# Mutating a minibinder against a DUF309 domain-containing protein

The target was a DUF309 domain-containing protein from Pseudomonadota.

Target sequence: MHYLWQWDELAQHWNNNEFQEVHDWLNERWSKVVKASPAGDKDPDARFIQGLAFAALALYFTQDGNQEGACLLLDDALMVLPQYAPSHMGIMVEPILETLHTLRPAISLLGPDDECPFQPFVYNKLMFDRGQYQHG

Starting binder sequence: MRRRELIRFLRRSSRALEGQARLLDEEDREIYYETLEELLETGDVDRAIEILEERSPGVFIFSEGFRRELERVYRLYREEEAQ

In silico complex, binder last:
């Protein structure tokens, strides 16, 4: 599968909190899946990548102190990603959901003048279902 | 609509849309702002999304939240103009 899912670069960016780079990487992959699929943007893998991109953007806006952007994208990600639990395309979904569910209420408690919430919230690492990659 | 007026309006009305602009390179950001200027004149969110998809393919992933924010910003703009 050529659009495939050498997630090493993604994991490097995600695990180093480089969420703009994660979003850009995912966006490129989303476009390739959509173009290659007869279902277009209805393709389940495209939808999953879209959900991951929403999550990455939410984390980026959290880091940037942009409460409105973060809440908007958290809601989008939480609408999409749960249907892919426990894992999809080799990515464990539950650790991502845990981060998003922790952030969503915490960001809602911030006033317009409050500090960026990034520091109180530990982002879970991107985790993988290693069965697909142990031999290859 | 003047570009400086658009940017000032976004800064006070939607930090989400203003923040989106900062993610874009110069070329895509220009397309984004042009599209928002047209949106604020017409209120046509579907058309705005079509323009972004056509002029910046693969750059924007459109969410329901993004669509609702475009609608909200248009309504707010019209309310401010009516006052």
């Amino acid at each position: 599968m050529h659009y495939l899912w050498q997630w090493d670069e993604l994991a490097q960016h995600w695990n180093n909190n480089e969420f703009q780079e994660v979003h850009d990487w995912l966006n490129e992959r989303w476009s390739k899946v959509v173009k290659a699929s007869p279902a277009g943007d209805k393709d389940p893998d495209a939808r999953f990548i879209q959900g991951l991109a929403f999550a990455a953007l939410a984390l980026y806006f959290t880091q940037d102190g942009n409460q409105e952007g973060a809440c908007l994208l958290l809601d989008d990600a939480l609408m999409v990603l749960p249907q892919y639990a426990p894992s999809h395309m080799g990515i464990m979904v539950e650790p991502i959901l845990e981060t998003l569910h922790t952030l969503r209420p915490a960001i809602s408690l911030l006033g317009p003048d409050d500090e960026c919430p990034f520091q109180p919230f530990v982002y879970n690492k991107l985790m993988f279902d290693r069965g697909q990659y142990q031999h290859g | 609509m003047r570009r400086r007026e658009l940017i000032r309006f976004l800064r006070r009305s939607s930090r989400a849309l203003e923040g989106q602009a900062r993610l874009l390179d110069e070329e895509d950001r220009e397309i984004y702002y042009e599209t928002l200027e047209e949106l604020l004149e017409t209120g046509d969110v579907d058309r705005a999304i079509e323009i972004l998809e056509e002029r910046s393919p693969g750059v924007f992933i459109f969410s329901e939240g993004f669509r609702r924010e475009l609608e909200r910003v248009y309504r707010l703009y019209r309310e401010e103009e009516a006052q």

All structures and binding effects here were computed, not observed in experiments.

## Step 1: G19S and F62L

We begin with binder mutations G19S and F62L, whose predicted outcome was a much less stable complex. Binder G19 had only grazed target F61 and N66, and binder F62 had grazed target Q50 and F54. The mutant could not be placed reliably on the target, so its contacts offered no explanation. The starting design remained the parent sequence, the one on which further mutations were made.

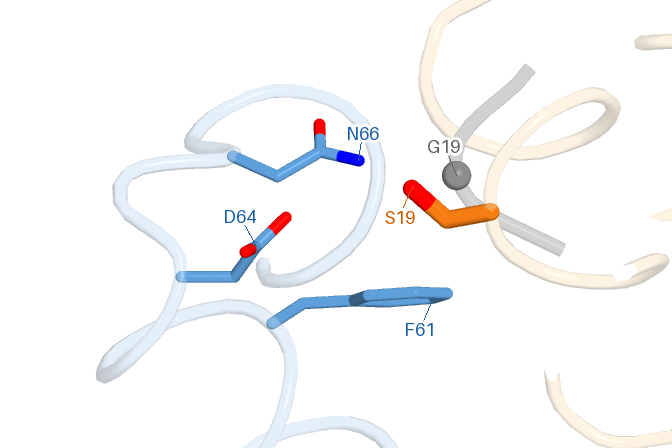
G19S beside target F61, D64 and N66, with the old side chain gray, the new one orange and target residues blue. Dashes in these pictures mark polar contacts in a single prediction; the text follows the consensus of the predictions, so the two can differ.

## Step 2: Q20F

Q20F made the binder far stickier toward the target, by prediction. The glutamine had merely brushed target L57 and F61, whereas the phenylalanine packed against target F61 and L73. An aromatic ring probably suited that greasy patch much better than a polar amide. Q20F entered the parent sequence.

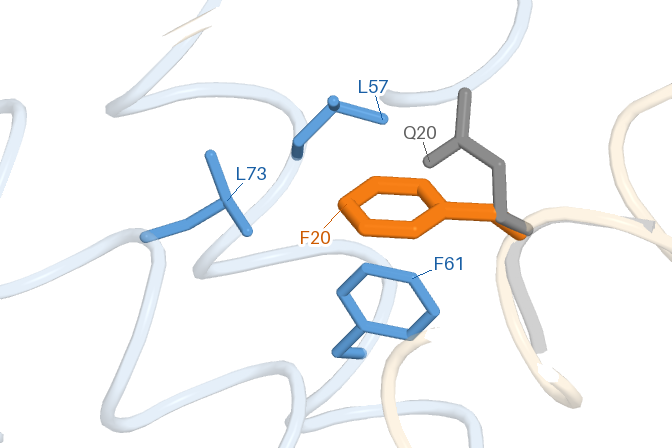
Q20F with target L57, F61 and L73.

## Step 3: F20M and S63Q

Next came F20M and S63Q, and the result was a predicted looser binder than the parent sequence. Binder M20 kept target F61 but lost L73. Binder Q63 still lay against target F54, but gave up the serine's packing and hydrogen bond with target D76. Either mutation could have been responsible, and neither was kept.

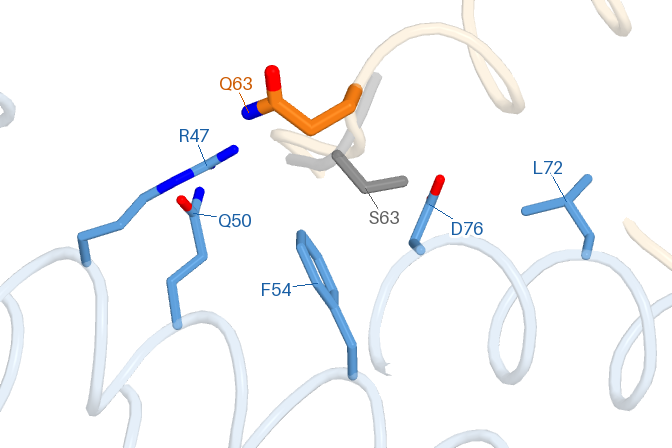
S63Q with target R47, Q50, F54, L72 and D76.

## Step 4: L23M

For predicted binding, L23M made little difference. The methionine retained the backbone hydrogen bond to target Q20 and the packing against target L57 and Y60, though it no longer packed against target Q20. One flexible hydrophobic side chain apparently could stand in for the other. The parent sequence kept leucine.

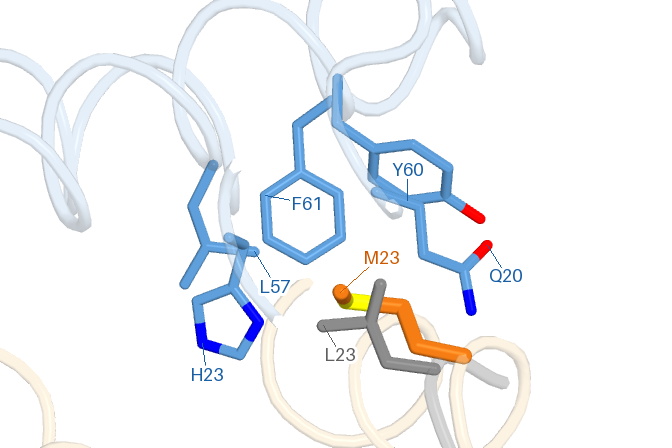
L23M with target Q20, H23, L57, Y60 and F61.

## Step 5: R22F and G65P

The short version for R22F with G65P: much worse predicted binding. Binder R22's salt bridge to target D64 vanished, and the phenylalanine found no lasting partner. Binder P65 touched target L72 and D76, but proline has no backbone NH, and the glycine's hydrogen bond to D76 was gone. Binder V59 also lost its backbone bond to target N27, and binder S63 its packing against target D76. The blame could not be divided, and both mutations were dropped.

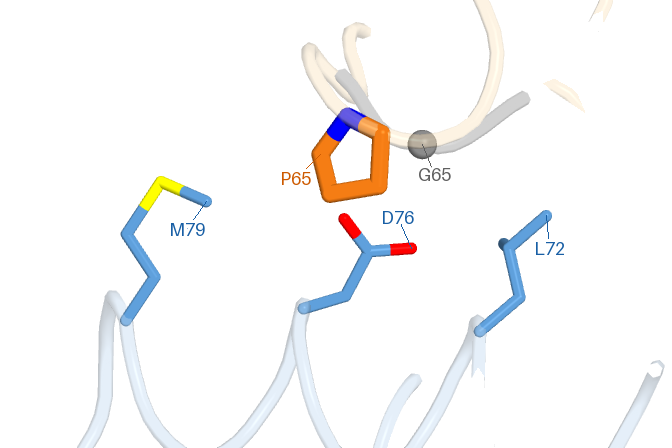
G65P with target L72, D76 and M79.

## Step 6: R15L and R68N

The computed outcome of R15L with R68N was a strongly destabilized complex. Binder L15 kept the backbone hydrogen bonds to target N66 and E68 and the packing against E68, but lost the arginine's bond to the backbone of target G65. Binder position 68 had no persistent target contact before or after. These modest changes did not readily explain so large a drop. The parent sequence stood.

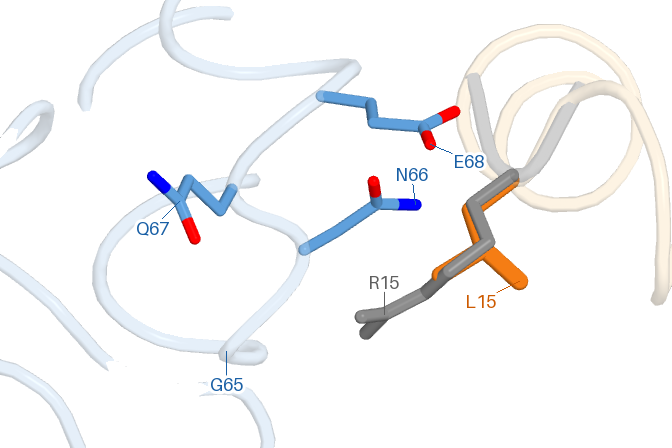
R15L with target G65, N66, Q67 and E68.

## Step 7: G19A and L23F

Together, G19A and L23F left the modelled binder far less sticky. Before, binder G19 had skimmed target F61 and N66, while binder L23 nestled against target Q20, L57 and Y60. Afterward, no trustworthy bound arrangement emerged. Both mutations added bulk to the binder's second helix, so crowding was plausible, though no contacts could confirm it. Neither went forward.

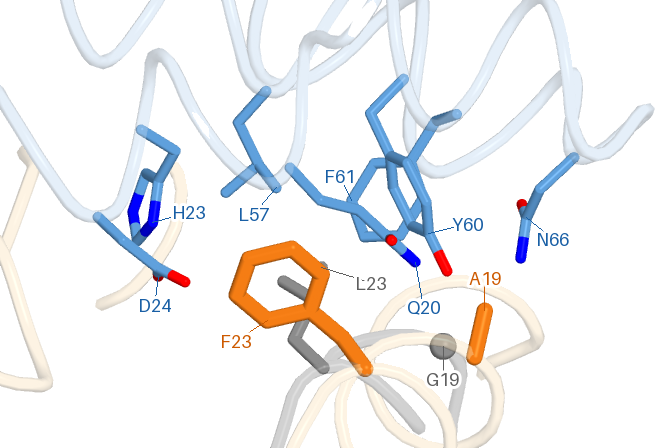
L23F and G19A with target Q20, H23, D24, L57, Y60, F61 and N66.

## Step 8: E64P

Then it was the turn of E64P, which gave a predicted tighter binder than the parent sequence. Both residues only grazed target D76. The neighboring binder loop rearranged, however: I61 let go of target N27, W30 and Q50, while binder V59 gained packing against N27 and Q50 and a backbone hydrogen bond to target H23.

Why might that help? Proline may have steadied the start of the binder's fifth helix, or removing a negative charge near target D76 may have eased repulsion. E64P was carried forward.

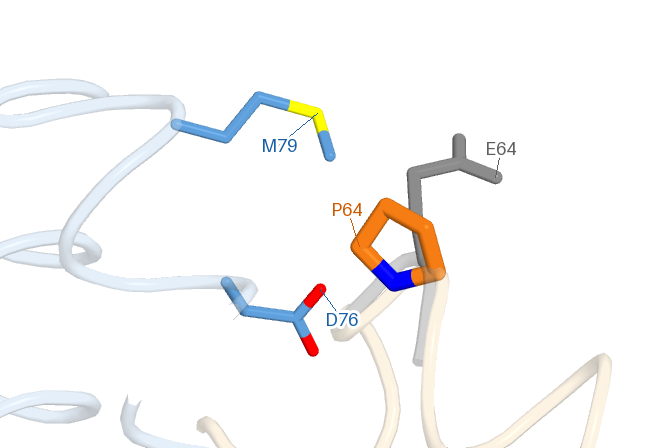
E64P with target D76 and M79.

## Step 9: G58E and F62Q

For computed binding, G58E with F62Q was beneficial. Binder G58 had hardly reached target H23 and N27, but the glutamate hydrogen-bonded to N27. Binder Q62 preserved the phenylalanine's packing against target W30 and added hydrogen bonds to target D41 and Q50. The loop seemed better matched to these polar neighbors, although neither mutation could be credited alone. Both joined the parent sequence.

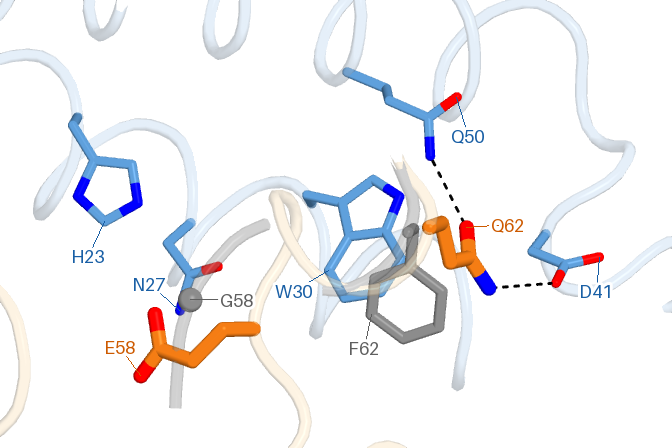
F62Q and G58E with target H23, N27, W30, D41 and Q50.

## Step 10: R15A

In short, R15A brought no expected change in binding. Like the arginine, the alanine made backbone hydrogen bonds to target N66 and E68 and rested against E68. By now, binder R15 no longer bonded to target G65, so its long side chain probably had little to contribute. R15A was not adopted.

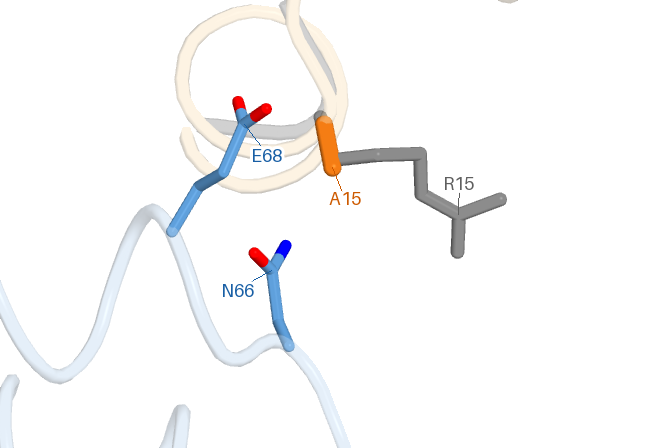
R15A with target N66 and E68.

## Step 11: V59P

The predicted outcome of V59P was a complex about as stable as before. The proline kept the valine's packing against target W30, Q50 and A53, traded F54 for N27, and made its backbone hydrogen bond to Q50 instead of N27.

Elsewhere, binder P57 reached target W30 and binder E58 bonded to target H23. Against that, binder F20 lost target L72, binder Q62 lost target W30, and binder E53 approached the similarly charged target D41. Gains and losses apparently cancelled, and valine stayed.

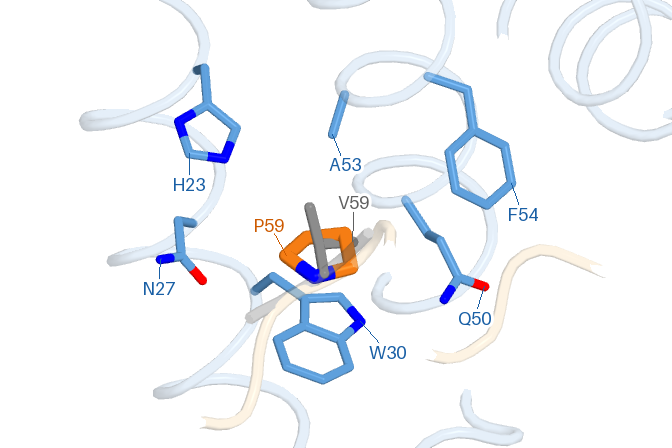
V59P with target H23, N27, W30, Q50, A53 and F54.

## Step 12: Q62L

Q62L left the binder about equally sticky in the prediction. The leucine packed against target W30 and D41 without the glutamine's hydrogen bonds to D41 and Q50, and binder E53 again drew near target D41. So those bonds seemed dispensable, or replaceable by packing. Leucine's acceptability here also cast suspicion on G19S in step 1, although the surrounding sequence had since changed. Glutamine was retained.

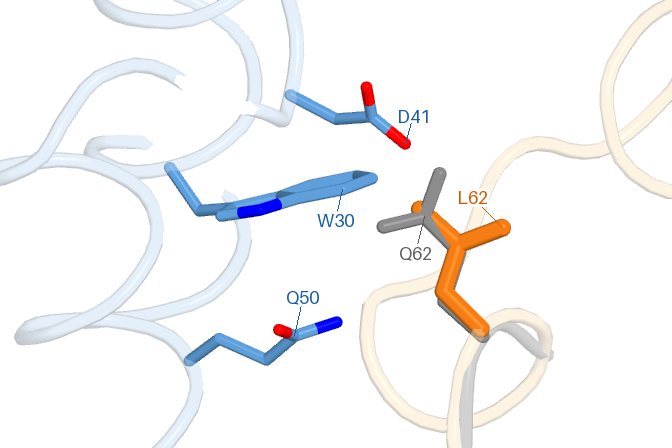
Q62L with target W30, D41 and Q50.

## Step 13: R15K

With R15K under evaluation, the binder was predicted to hold about as tightly as the parent sequence. Lysine reproduced the backbone hydrogen bonds to target N66 and E68 and the packing against E68. As with alanine, this suggested a position working mainly through its backbone. Arginine remained.

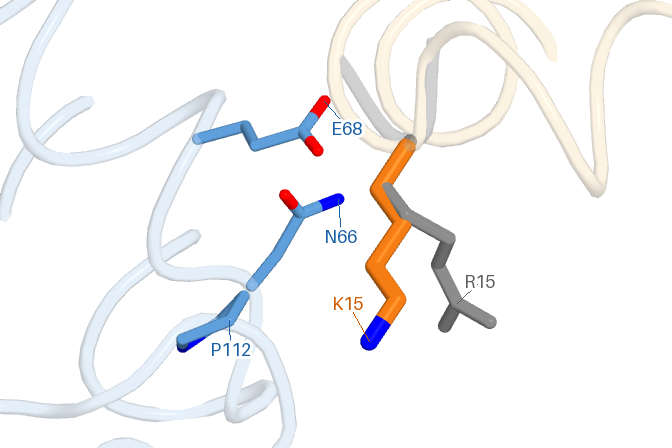
R15K with target N66, E68 and P112.

## Step 14: A16I and G65D

For modelled binding, A16I with G65D was harmful. Binder I16 added target L72 to the alanine's contact with target E68, but binder F20 lost L72, and binder R15 lost its backbone bond and packing with E68. Binder D65 touched target L72, yet replaced the glycine's hydrogen bond to target D76 with a negative charge beside that aspartate. Crowding, repulsion or both could have been at work. The pair was discarded.

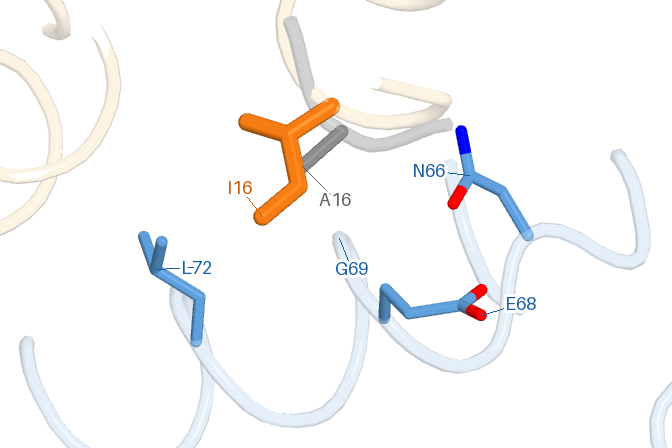
A16I with target N66, E68, G69 and L72.

## Step 15: A16N and S63Y

The brief verdict on A16N with S63Y: far weaker expected binding. Binder A16 had sat against target E68, while binder S63 touched target F54 and hydrogen-bonded to D76. The mutant had no dependable placement on the target. Larger side chains may not have fitted these sites, but that remained a guess, and the parent sequence was unchanged.

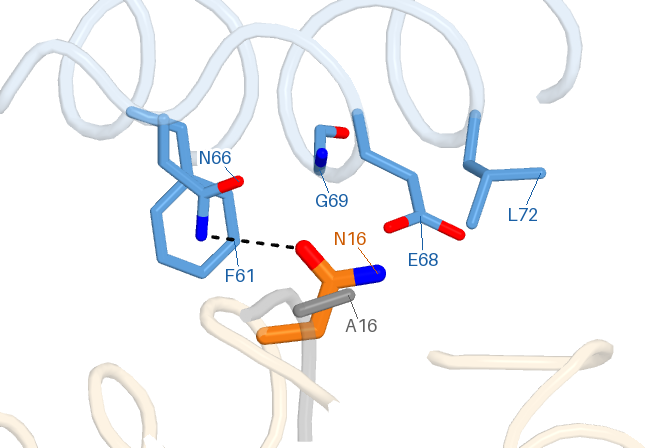
A16N with target F61, N66, E68, G69 and L72.

## Step 16: S63A

S63A left the computed stability of the complex essentially unchanged. The alanine stayed against target F54 without the serine's hydrogen bond to target D76, and binder P64 gained packing against D76. The hydroxyl therefore looked optional, suggesting that step 3 had suffered more from glutamine's size or from F20M than from losing this bond. Serine stayed.

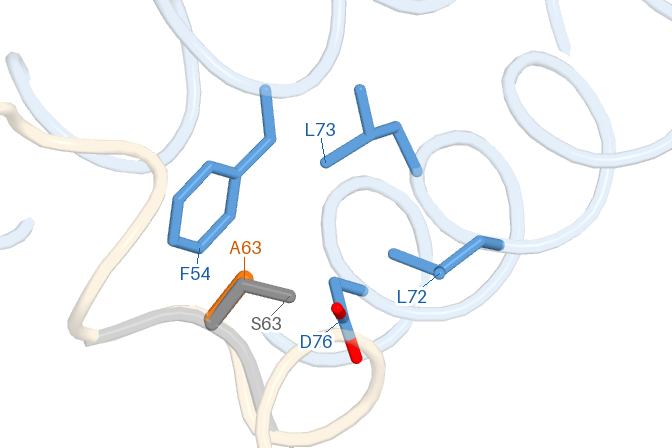
S63A with target F54, L72, L73 and D76.

## Step 17: S14H and A16H

S14H and A16H rendered the binder much less sticky, according to the prediction. Binder position 14 only brushed target E68 either way. Binder H16 kept the alanine's packing against E68, hydrogen-bonded to it and reached target G69. Meanwhile, binder R15 lost its packing against target E68, binder F20 lost target L72, and binder Q62 lost its bond to target D41. Bulk at binder position 16 may have pried other contacts apart, though it was never tested alone. Neither mutation was kept.

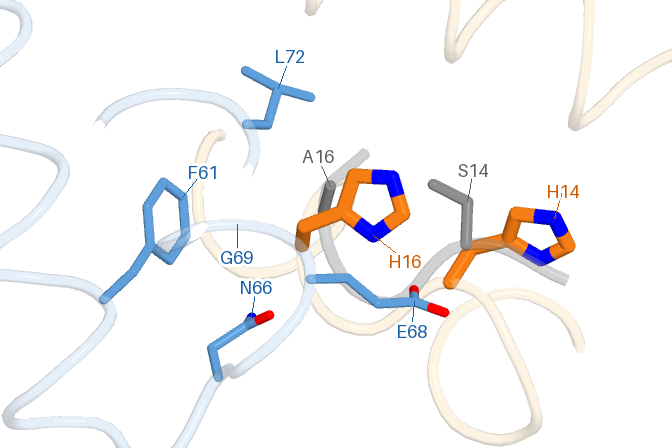
A16H and S14H with target F61, N66, E68, G69 and L72.

## Q20F, G58E, F62Q and E64P together

The best design overall came from step 9 and carried Q20F, G58E, F62Q and E64P. It was predicted to bind far better than the start, with a confidently modelled interface.

Final binder sequence: MRRRELIRFLRRSSRALEGFARLLDEEDREIYYETLEELLETGDVDRAIEILEERSPEVFIQSPGFRRELERVYRLYREEEAQ

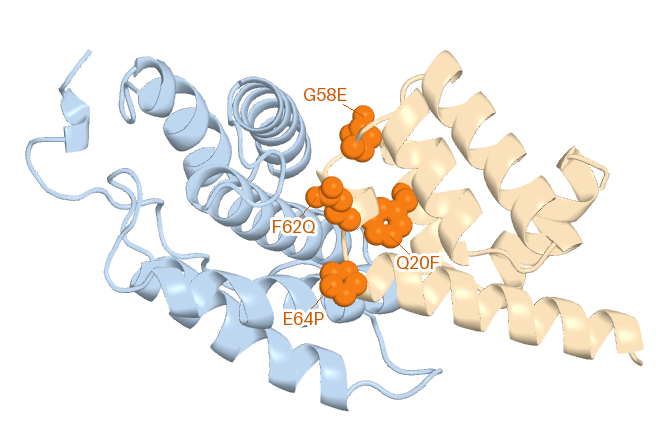
The whole final complex, with the target pale blue, the binder pale orange and side chains that differ from the start as orange spheres.

So what did this target want? The predictions most clearly favored phenylalanine at binder position 20, against target F61, L72 and L73. Along the same helix, leucine or methionine at 23 covered target L57 and Y60. Binder R22 paired with target D64, though its contribution was never isolated. Binder position 15 held target N66 and E68 through its backbone and accepted arginine, lysine or alanine.

In the binder's loop, the predictions accepted valine or proline at 59, against target W30, Q50 and A53, and a small serine or alanine at 63, against target F54. They favored glutamate at binder position 58, near target N27, together with glutamine or leucine at 62, against target W30. They also favored proline at 64, opening the next helix.

What to avoid was less certain, because every predicted loss came from paired mutations. Still, designs fared worse whenever binder A16, G19 or S63 grew larger, or binder G65 gave up its backbone hydrogen bond to target D76. The predictions favored keeping those positions small, and keeping negative charge away from target D76.